Side-chain replacements in a nanobody designed against a transcriptional repressor

The target is a transcriptional repressor from Terriglobia, or possibly one domain of it: MTKESFHVQSRNTRQKEAIRTAFLTEDRPLSPEETLNYAQEQVEGISIATIYRNISTLVEERWLTPVDIPGESTRYEVAGKGHHHHFRCNSCGKVFEMPGCGINGSNKPKLPRGFRATSHEFFLFGLCPSCK

The starting nanobody, numbered sequentially along its chain, is: DVQLVESGGGLVQPGGSLRLSCAASGDISSGVVLGWYRQAPGKQRELVATILGNYRTEYADSVKGRFTISRDNAKNTVYLQMNSLRPEDTAVYYCNAMKLGPNGPVDDYWGQGTLVTVSS

Predicted structure:
Amino acid sequence: MTKESFHVQSRNTRQKEAIRTAFLTEDRPLSPEETLNYAQEQVEGISIATIYRNISTLVEERWLTPVDIPGESTRYEVAGKGHHHHFRCNSCGKVFEMPGCGINGSNKPKLPRGFRATSHEFFLFGLCPSCK
Amino acid sequence: DVQLVESGGGLVQPGGSLRLSCAASGDISSGVVLGWYRQAPGKQRELVATILGNYRTEYADSVKGRFTISRDNAKNTVYLQMNSLRPEDTAVYYCNAMKLGPNGPVDDYWGQGTLVTVSS
């Protein structure tokens, strides 16, 4: 390995760690731009292109999972969490986790006769505590 | 898929200007990072500039203040305006588009390159 290769590997490790720290600290779905903003506080000069490549790698490694909100660009969250749903603030645009499944017992939707549901997605939109 | 075609390269004197164009076919809407990279002979390809949306731009230190990246959504085209060119800017310039796929892998698209030569 040349000096340049060694240096690049060391910097890449710090960048990847800064990105993982952003996701762990915020503990909510982040957009690539939000990830950049947090990671830049830890590693000067990190680019949006670097964020995209690292998010892709972390998804391939199953460390992150995509969160698709209708009409929105994709966010990413730490993988391996149980079934949960998401809340999007209409004011600041941040996305938050809602722990657990909001559909149970008496809250289950009624289905027409003969229909069997195999999955669901549930999104809430409103104002977060900071924007209330 | 995205296809990218660069144009506008050529021979220019030091201190001169060139405008590179990258025509895209396919979706380069918001959420796609568009960029210009360059590769001089015997060197690694390096980032020159990126643009996300119409507002977030980033530049390599070596080109700050001299190069400007921009896009025209109506023409599906990204530009690199290069002013105050130096011999050190001599390279093949590549257009790049980066999309995060639905399952997370980066879809990374490259043009064929356009040669810029800065020489007396």
């Amino acid at each position: 390995m040349t000096k340049e290769s060694f240096h690049v590997q060391s910097r890449n490790t710090r960048q990847k760690e800064a990105i993982r720290t952003a996701f762990l600290t915020e503990d909510r779905p982040l957009s690539p731009e939000e990830t950049l903003n947090y990671a830049q506080e830890q590693v000067e000069g990190i680019s949006i292109a670097t964020i995209y490549r690292n998010i892709s790698t972390l998804v391939e490694e199953r460390w992150l999972t995509p969160v698709d909100i209708p009409g929105e660009s994709t966010r990413y969250e730490v993988a391996g969490k149980g079934h949960h749903h998401h809340f999007r603030c209409n004011s600041c645009g941040k996305v938050f986790e809602m722990p657990g499944c909001g559909i149970n017992g008496s809250n289950k939707p009624k289905l027409p006769r003969g229909f069997r549901a195999t999955s669901h997605e549930f999104f809430l939109f409103g104002l977060c505590p900071s924007c209330k | 898929d995205v296809q990218l075609v660069e144009s506008g390269g050529g021979l220019v004197q030091p201190g001169g200007s060139l405008r590179l164009s990258c025509a895209a076919s396919g979706d380069i809407s918001s959420g796609v990072v568009l960029g210009w990279y360059r590769q001089a002979p015997g060197k690694q390809r390096e980032l020159v500039a990126t643009i996300l949306g119409n507002y977030r731009t980033e530049y390599a230190d070596s080109v700050k203040g001299r190069f400007t990246i921009s896009r025209d959504n109506a023409k599906n085209t990204v530009y690199l305006q290069m002013n105050s060119l130096r011999p050190e800017d001599t390279a093949v310039y590549y257009c790049n588009a980066m999309k995060l796929g639905p399952n997370g892998p980066v879809d990374d698209y490259w043009g064929q390159g356009t040669l810029v030569t800065v020489s007396s």

All structures and binding changes described here are computational predictions, not experimental observations.

The first candidate makes the replacements Val33Phe, Arg56Gly and Gly104Glu in the starting design, which serves as the reference. It ranks far worse, and no reliable binding position emerges. In the reference, Val33 in CDR1 lies against target Ile48 and Tyr52, Arg56 in CDR2 forms a salt bridge with target Glu33, and Gly104 in CDR3 grazes target Ser56. Crowding by the larger side chains or removal of the positive charge could each contribute.

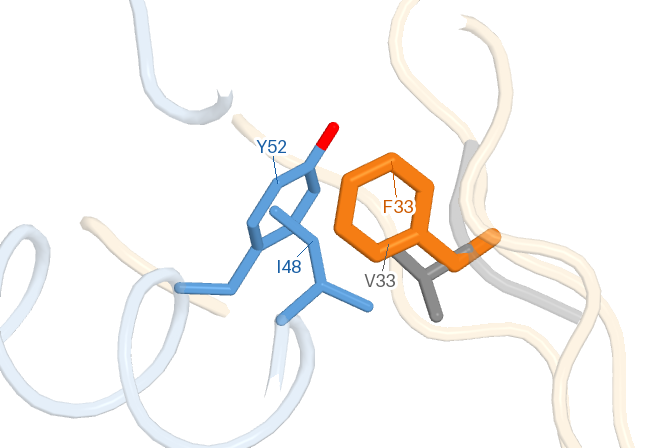
Val33Phe near target Ile48 and Tyr52, with the variant laid onto the earlier pose, the old side chain gray, the new one orange and target residues blue. Only one of the repeated predictions is pictured each time, with dashes for its possible hydrogen bonds; the text counts only contacts that most of the models share.

With Asn103Ser, Pro105Thr and Asp108Glu, all in CDR3, predicted binding is improved. Proline only skims target Ser56 and Glu60, whereas Thr105 settles against target Val59, a nonpolar partner suited to its methyl group. Ser103 lightly touches target Val59 and Pro66, and Glu108 preserves the salt bridge to target Arg53. Binder Val106 gains target Tyr52, while binder Leu100 leaves target Ile55 and Ser56. The loop may be better seated overall, and this candidate becomes the reference.

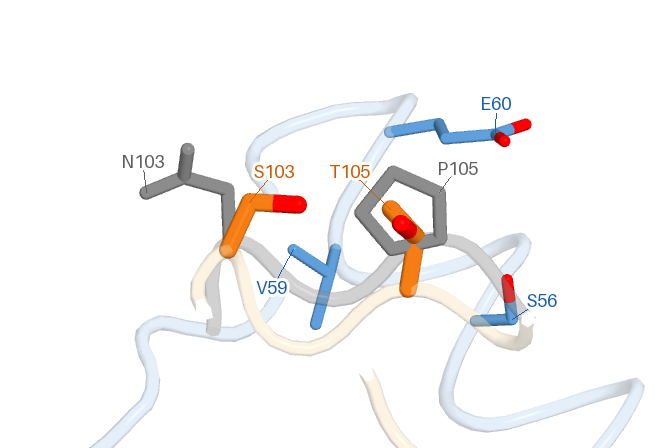
Pro105Thr and Asn103Ser with target Ser56, Val59 and Glu60.

Leu100Asn, Ser103Tyr and Gly104Thr together put the next candidate far behind in the prediction. Its placement on the target is uncertain. Leu100 of the reference rests on target Tyr52 and Tyr76, aromatic surfaces that a polar amide would probably cover less well. The other replacements add bulk where CDR3 passes close to target Val59 and Pro66.

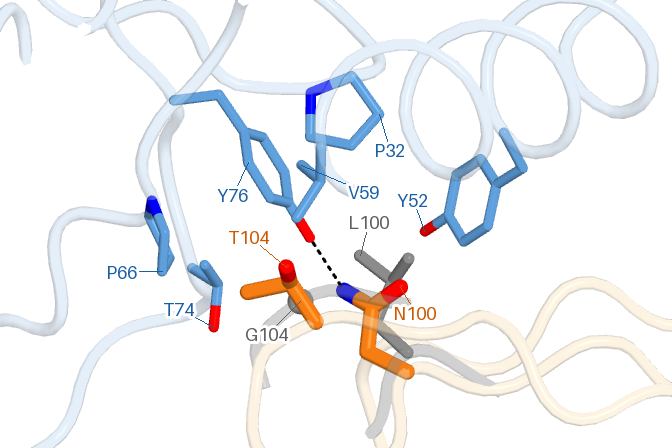
Gly104Thr and Leu100Asn with target residues including Tyr52, Val59, Pro66 and Tyr76.

Combining Glu58Ile, Leu100Phe and Gly104Tyr is predicted to destabilize the complex greatly. There is no dependable model of the new contacts. Glu58 in CDR2 ordinarily lies along target Ser47 and Ile48 and hydrogen-bonds to the Ile48 backbone, which an isoleucine side chain cannot do. The new rings in CDR3 may also need more space than is available beside target Tyr76.

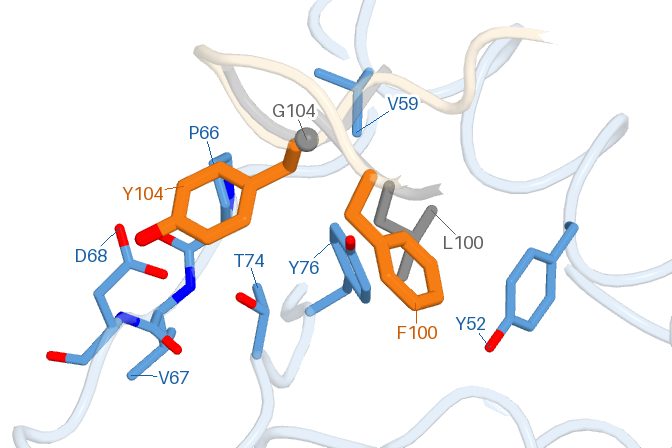
Gly104Tyr and Leu100Phe, laid onto the earlier pose, near target Tyr52, Val59, Pro66 and Tyr76.

The candidate carrying Tyr55Trp and Arg56Ser in CDR2 ranks worse. Tyr55 leans on target Glu33 and hydrogen-bonds to it, while Arg56 pairs with its charge and reaches target Leu36. Neither new residue maintains contact. Tryptophan lacks the hydroxyl and serine is short and neutral, so the likely cost is leaving this acidic patch with nothing gained in exchange.

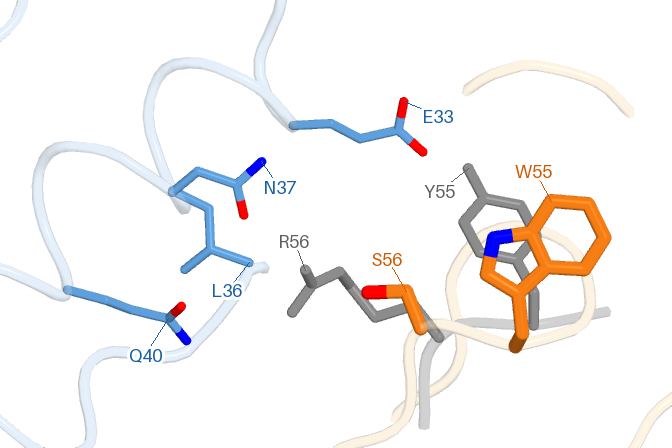
Arg56Ser and Tyr55Trp with target Glu33, Leu36, Asn37 and Gln40.

When Gly31Tyr, Arg56Trp and Glu108Gln are introduced, predicted binding is sharply reduced. No convincing arrangement of the complex is found. The replacements remove the charges that pair with target Glu33 and Arg53, and put a ring on the CDR1 residue whose backbone hydrogen-bonds to target Tyr52. Lost charge pairing is a plausible cause, but the individual effects cannot be separated.

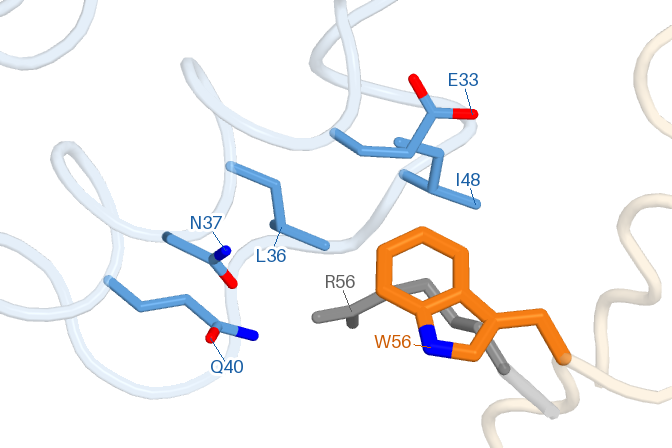
Arg56Trp with target Glu33, Leu36, Asn37, Gln40 and Ile48.

A candidate with Pro102Phe and Glu108Gln comes out far behind in the prediction. Position 102 in CDR3 has no lasting target contact with either side chain, but Gln108 loses hold of target Arg53. Glutamine has nearly the shape of glutamate without its charge, which suggests that the charge matters. Removing the proline could also disturb the loop.

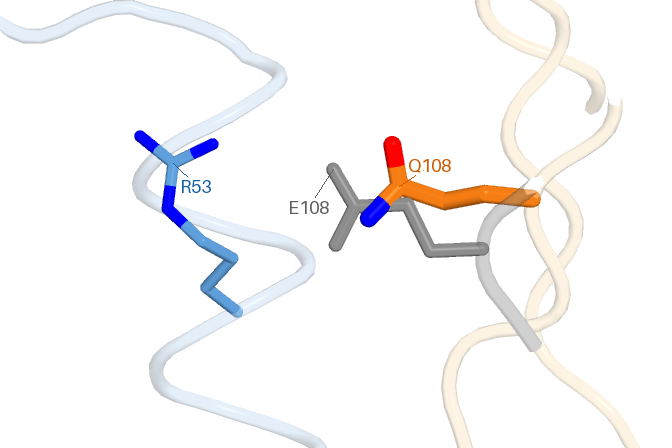
Glu108Gln and target Arg53.

Val32Ala paired with Gly104Asn ranks much worse. Neither valine nor alanine at this CDR1 position holds a steady contact, and Asn104 merely brushes target Ser56 and Val59, where glycine brushes Val59, Pro66 and Tyr76. These small differences do not explain the result. Glycine may permit a backbone turn that other residues strain, or valine may support CDR1 from within.

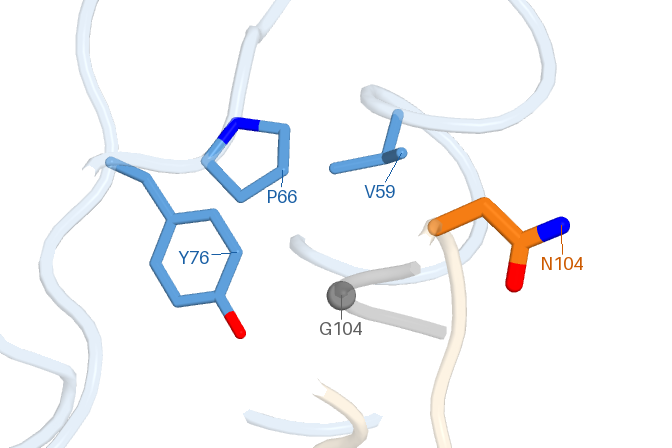
Gly104Asn with target Val59, Pro66 and Tyr76.

For Leu52Ile, Tyr55Arg and Pro102Gly, predicted binding is reduced. Ile52 in CDR2 sits against target Glu33 and Ile48 just as leucine does, but Arg55 fails to take over the tyrosine's hold on Glu33 despite its complementary charge. The flexible Gly102 only grazes target Pro66, Asp68 and Thr74. Binder Leu100 regains target Ile55 and the Gly104 backbone bonds to target Ser56, apparently without making up the loss.

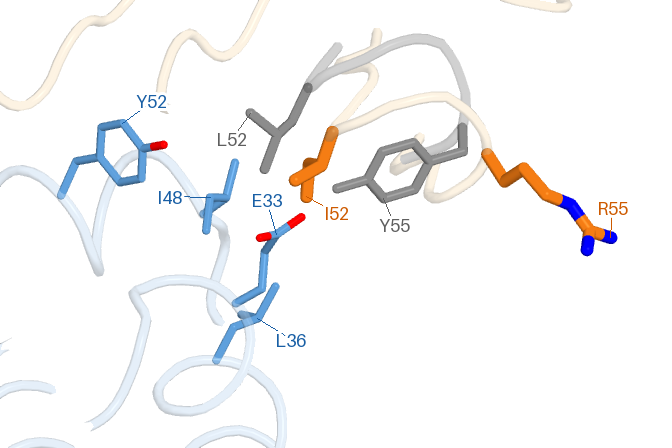
Leu52Ile and Tyr55Arg with target Glu33, Leu36, Ile48 and Tyr52.

Tyr55Gly with Thr105Pro is predicted to destabilize the complex strongly. Gly55 has no side chain to offer target Glu33, although neighboring binder Asn54 picks up a hydrogen bond to it, and binder Arg56 slips off target Leu36. Pro105 gives up target Val59 and barely reaches Ser56. Looser packing in CDR2 and CDR3 at once may account for the large drop.

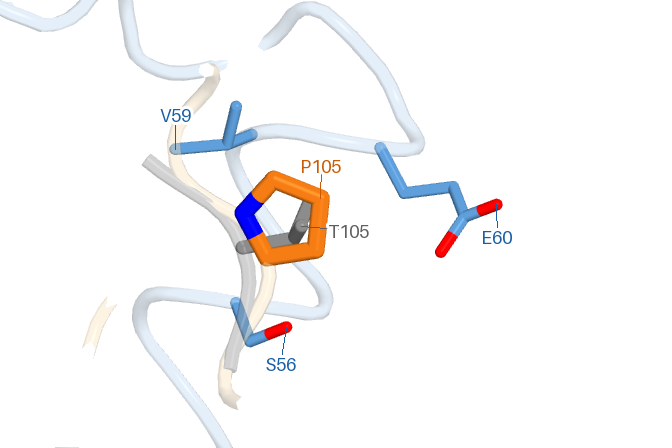
Thr105Pro with target Ser56, Val59 and Glu60.

The CDR2 replacements Leu52Asn, Tyr55Gly and Arg56Lys leave the candidate behind in the prediction. Asn52 loses target Ile48 and scarcely touches Glu33, while Gly55 makes no steady contact. Lys56 retains a positive charge but only skims target Leu36 and Asn37, forming no salt bridge. The backbone bond from binder Gly31 to target Tyr52 also disappears. These smaller side chains seem to cover the surface poorly.

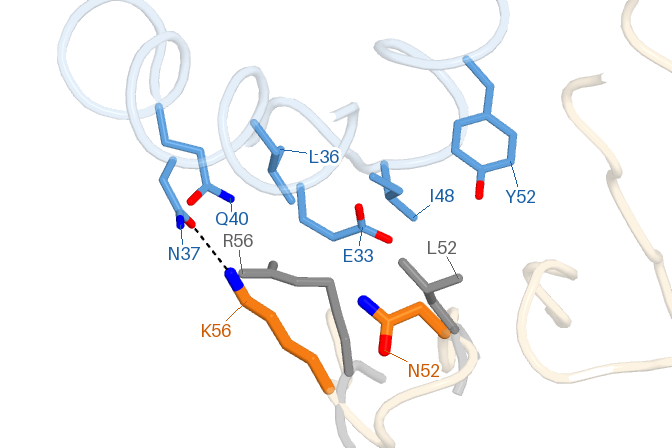
Arg56Lys and Leu52Asn with target residues including Glu33, Leu36, Asn37 and Ile48.

After Val33Gln, Arg56Glu and Thr105Gly, the design ranks far worse. Its bound position cannot be trusted, so any explanation rests on the reference. Glutamine would bring a polar group to target Ile48 and Tyr52, Glu56 would face the like charge of target Glu33, and glycine would remove the side chain lying on target Val59.

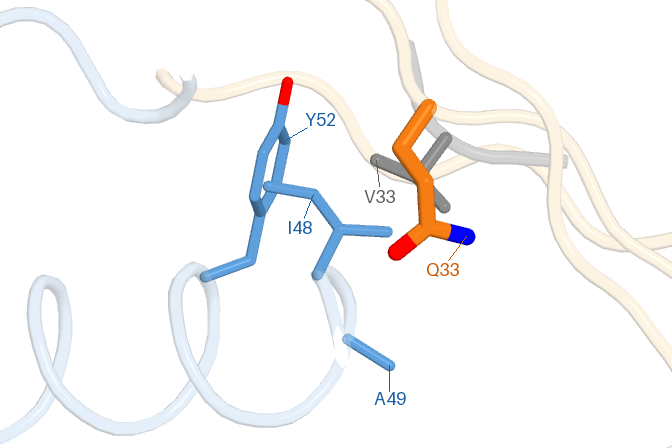
Val33Gln with target Ile48, Ala49 and Tyr52.

With Gly31Leu, Arg56Ser and Thr105Pro, predicted binding is essentially unchanged. Leu31 loses the backbone bond to target Tyr52, binder Val33 leaves target Ile48, and binder Tyr55 and Ser56 both let go of target Glu33. In exchange, binder Val32 meets Tyr52, binder Asn54 bonds to Glu33, and Pro105 this time lies firmly against target Ser56, Val59 and Glu60. The salt bridge from Arg56 thus appears dispensable, and the fit of proline seems to depend on its surroundings. The reference is retained.

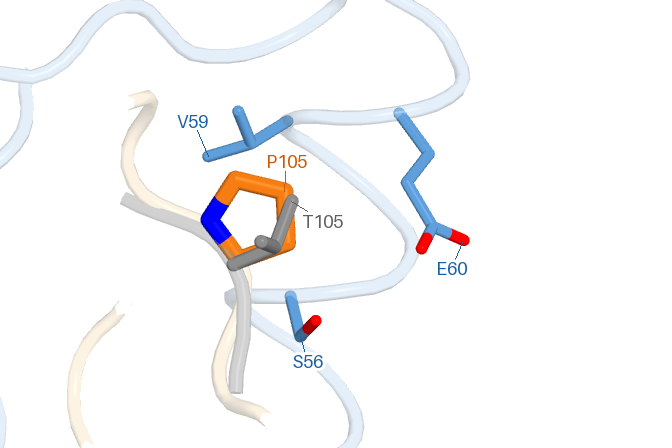
Thr105Pro beside target Ser56, Val59 and Glu60.

The candidate with Leu52Gln, Lys99Glu and Gly101Leu comes out ahead in the prediction. Gln52 trades leucine's packing on target Glu33 and Ile48 for a hydrogen bond to target Tyr52. In CDR3, where neither old residue has a steady contact, Glu99 brushes that tyrosine and the Leu101 backbone bonds to target Tyr76. Binder Leu100 recovers target Ile55, and the Gly104 backbone bonds to target Ser56. These gains seem to outweigh the release of target Glu33 by binder Tyr55 and Arg56. All three replacements pass into the new reference.

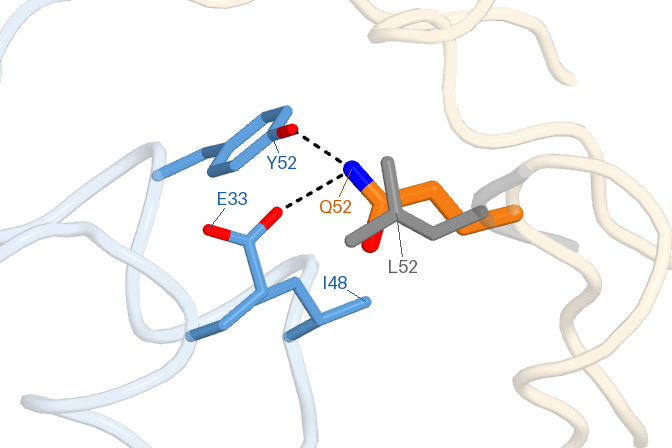
Leu52Gln with target Glu33, Ile48 and Tyr52.

Adding Ser103Thr and Glu108Ile greatly reduces predicted binding. Thr103 touches target Val59 and Pro66 as lightly as serine does, whereas the nonpolar Ile108 abandons target Arg53. As with glutamine at this position, the missing salt bridge is the likeliest explanation, although neither replacement is tested alone.

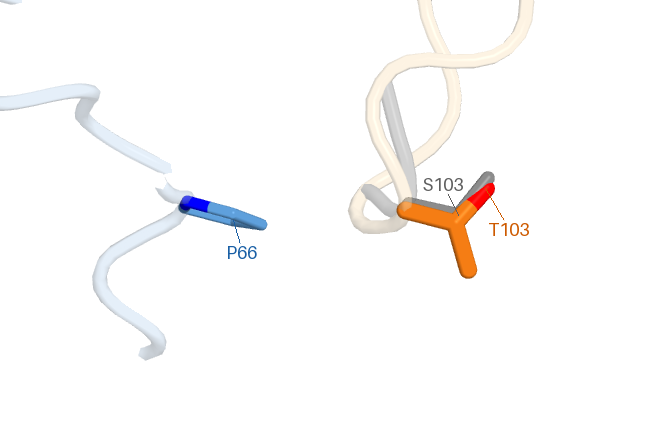
Ser103Thr and target Pro66.

Ser30Arg and Gly31Phe in CDR1 are predicted to stabilize the complex. Neither new residue contacts the target steadily, and the backbone bond from position 31 to target Tyr52 is lost, so the benefit is probably indirect. Binder Val32 now rests on Tyr52, binder Gln52 exchanges its bond to Tyr52 for packing on target Ile48, and the Gly104 backbone bonds to target Tyr76. Binder Arg56 leaves target Leu36, and Leu100 leaves Tyr52. A reshaped CDR1 may let the surrounding loops settle differently. This candidate becomes the reference.

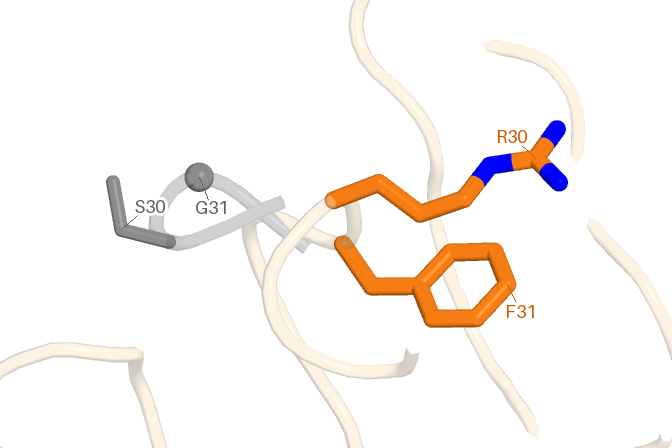
Gly31Phe and Ser30Arg, with the old binder laid onto the new pose and no target residue close enough to be drawn.

That design is the best overall, ranking far better than the start, with a confidently predicted interface. It carries Ser30Arg, Gly31Phe, Leu52Gln, Lys99Glu, Gly101Leu, Asn103Ser, Pro105Thr and Asp108Glu, and its sequence is: DVQLVESGGGLVQPGGSLRLSCAASGDISRFVVLGWYRQAPGKQRELVATIQGNYRTEYADSVKGRFTISRDNAKNTVYLQMNSLRPEDTAVYYCNAMELLPSGTVDEYWGQGTLVTVSS

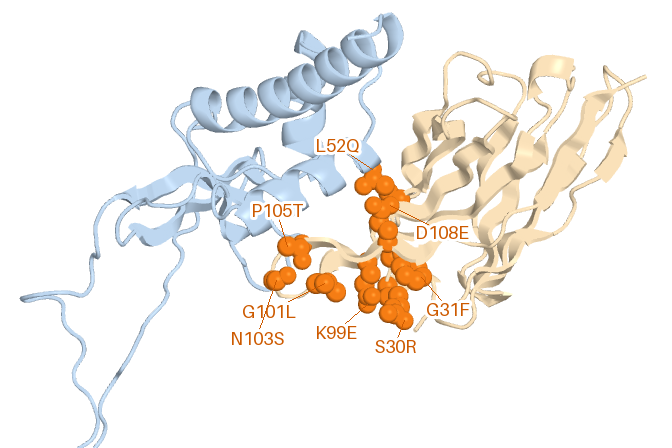
The whole final complex, with the target pale blue, the binder pale orange and side chains that differ from the start as orange spheres.

The predictions favor a binder that covers the target's helical surface from Ile48 to Val59 with modestly sized, largely nonpolar side chains. Binder Val32, Val33 and Val106 gather around target Tyr52, with Val33 also on Ile48. Met98 spans target Ala49, Tyr52 and Arg53, and Thr105 covers Ser56 and Val59. Target Arg53 is best met by an acidic residue at binder position 108, alongside a hydrogen bond from framework Tyr37.

Hydrogen bonds complete the modelled interface. Binder Glu58 reaches the backbone of target Ile48, Gln52 bonds to target Glu33 while packing on Ile48, and the backbones of Gly104 and Val106 engage target Tyr76 and Ser56, respectively. Binder Tyr55 and Arg56 can give up target Glu33 when other contacts form, and position 31 can accept a large side chain.

The predictions argue most consistently against removing the negative charge at binder position 108 or replacing Gly104, and more tentatively against a bulky or polar substitute for Val33. Since every candidate combines replacements, these preferences are inferred from recurring patterns and remain unproven for any single residue.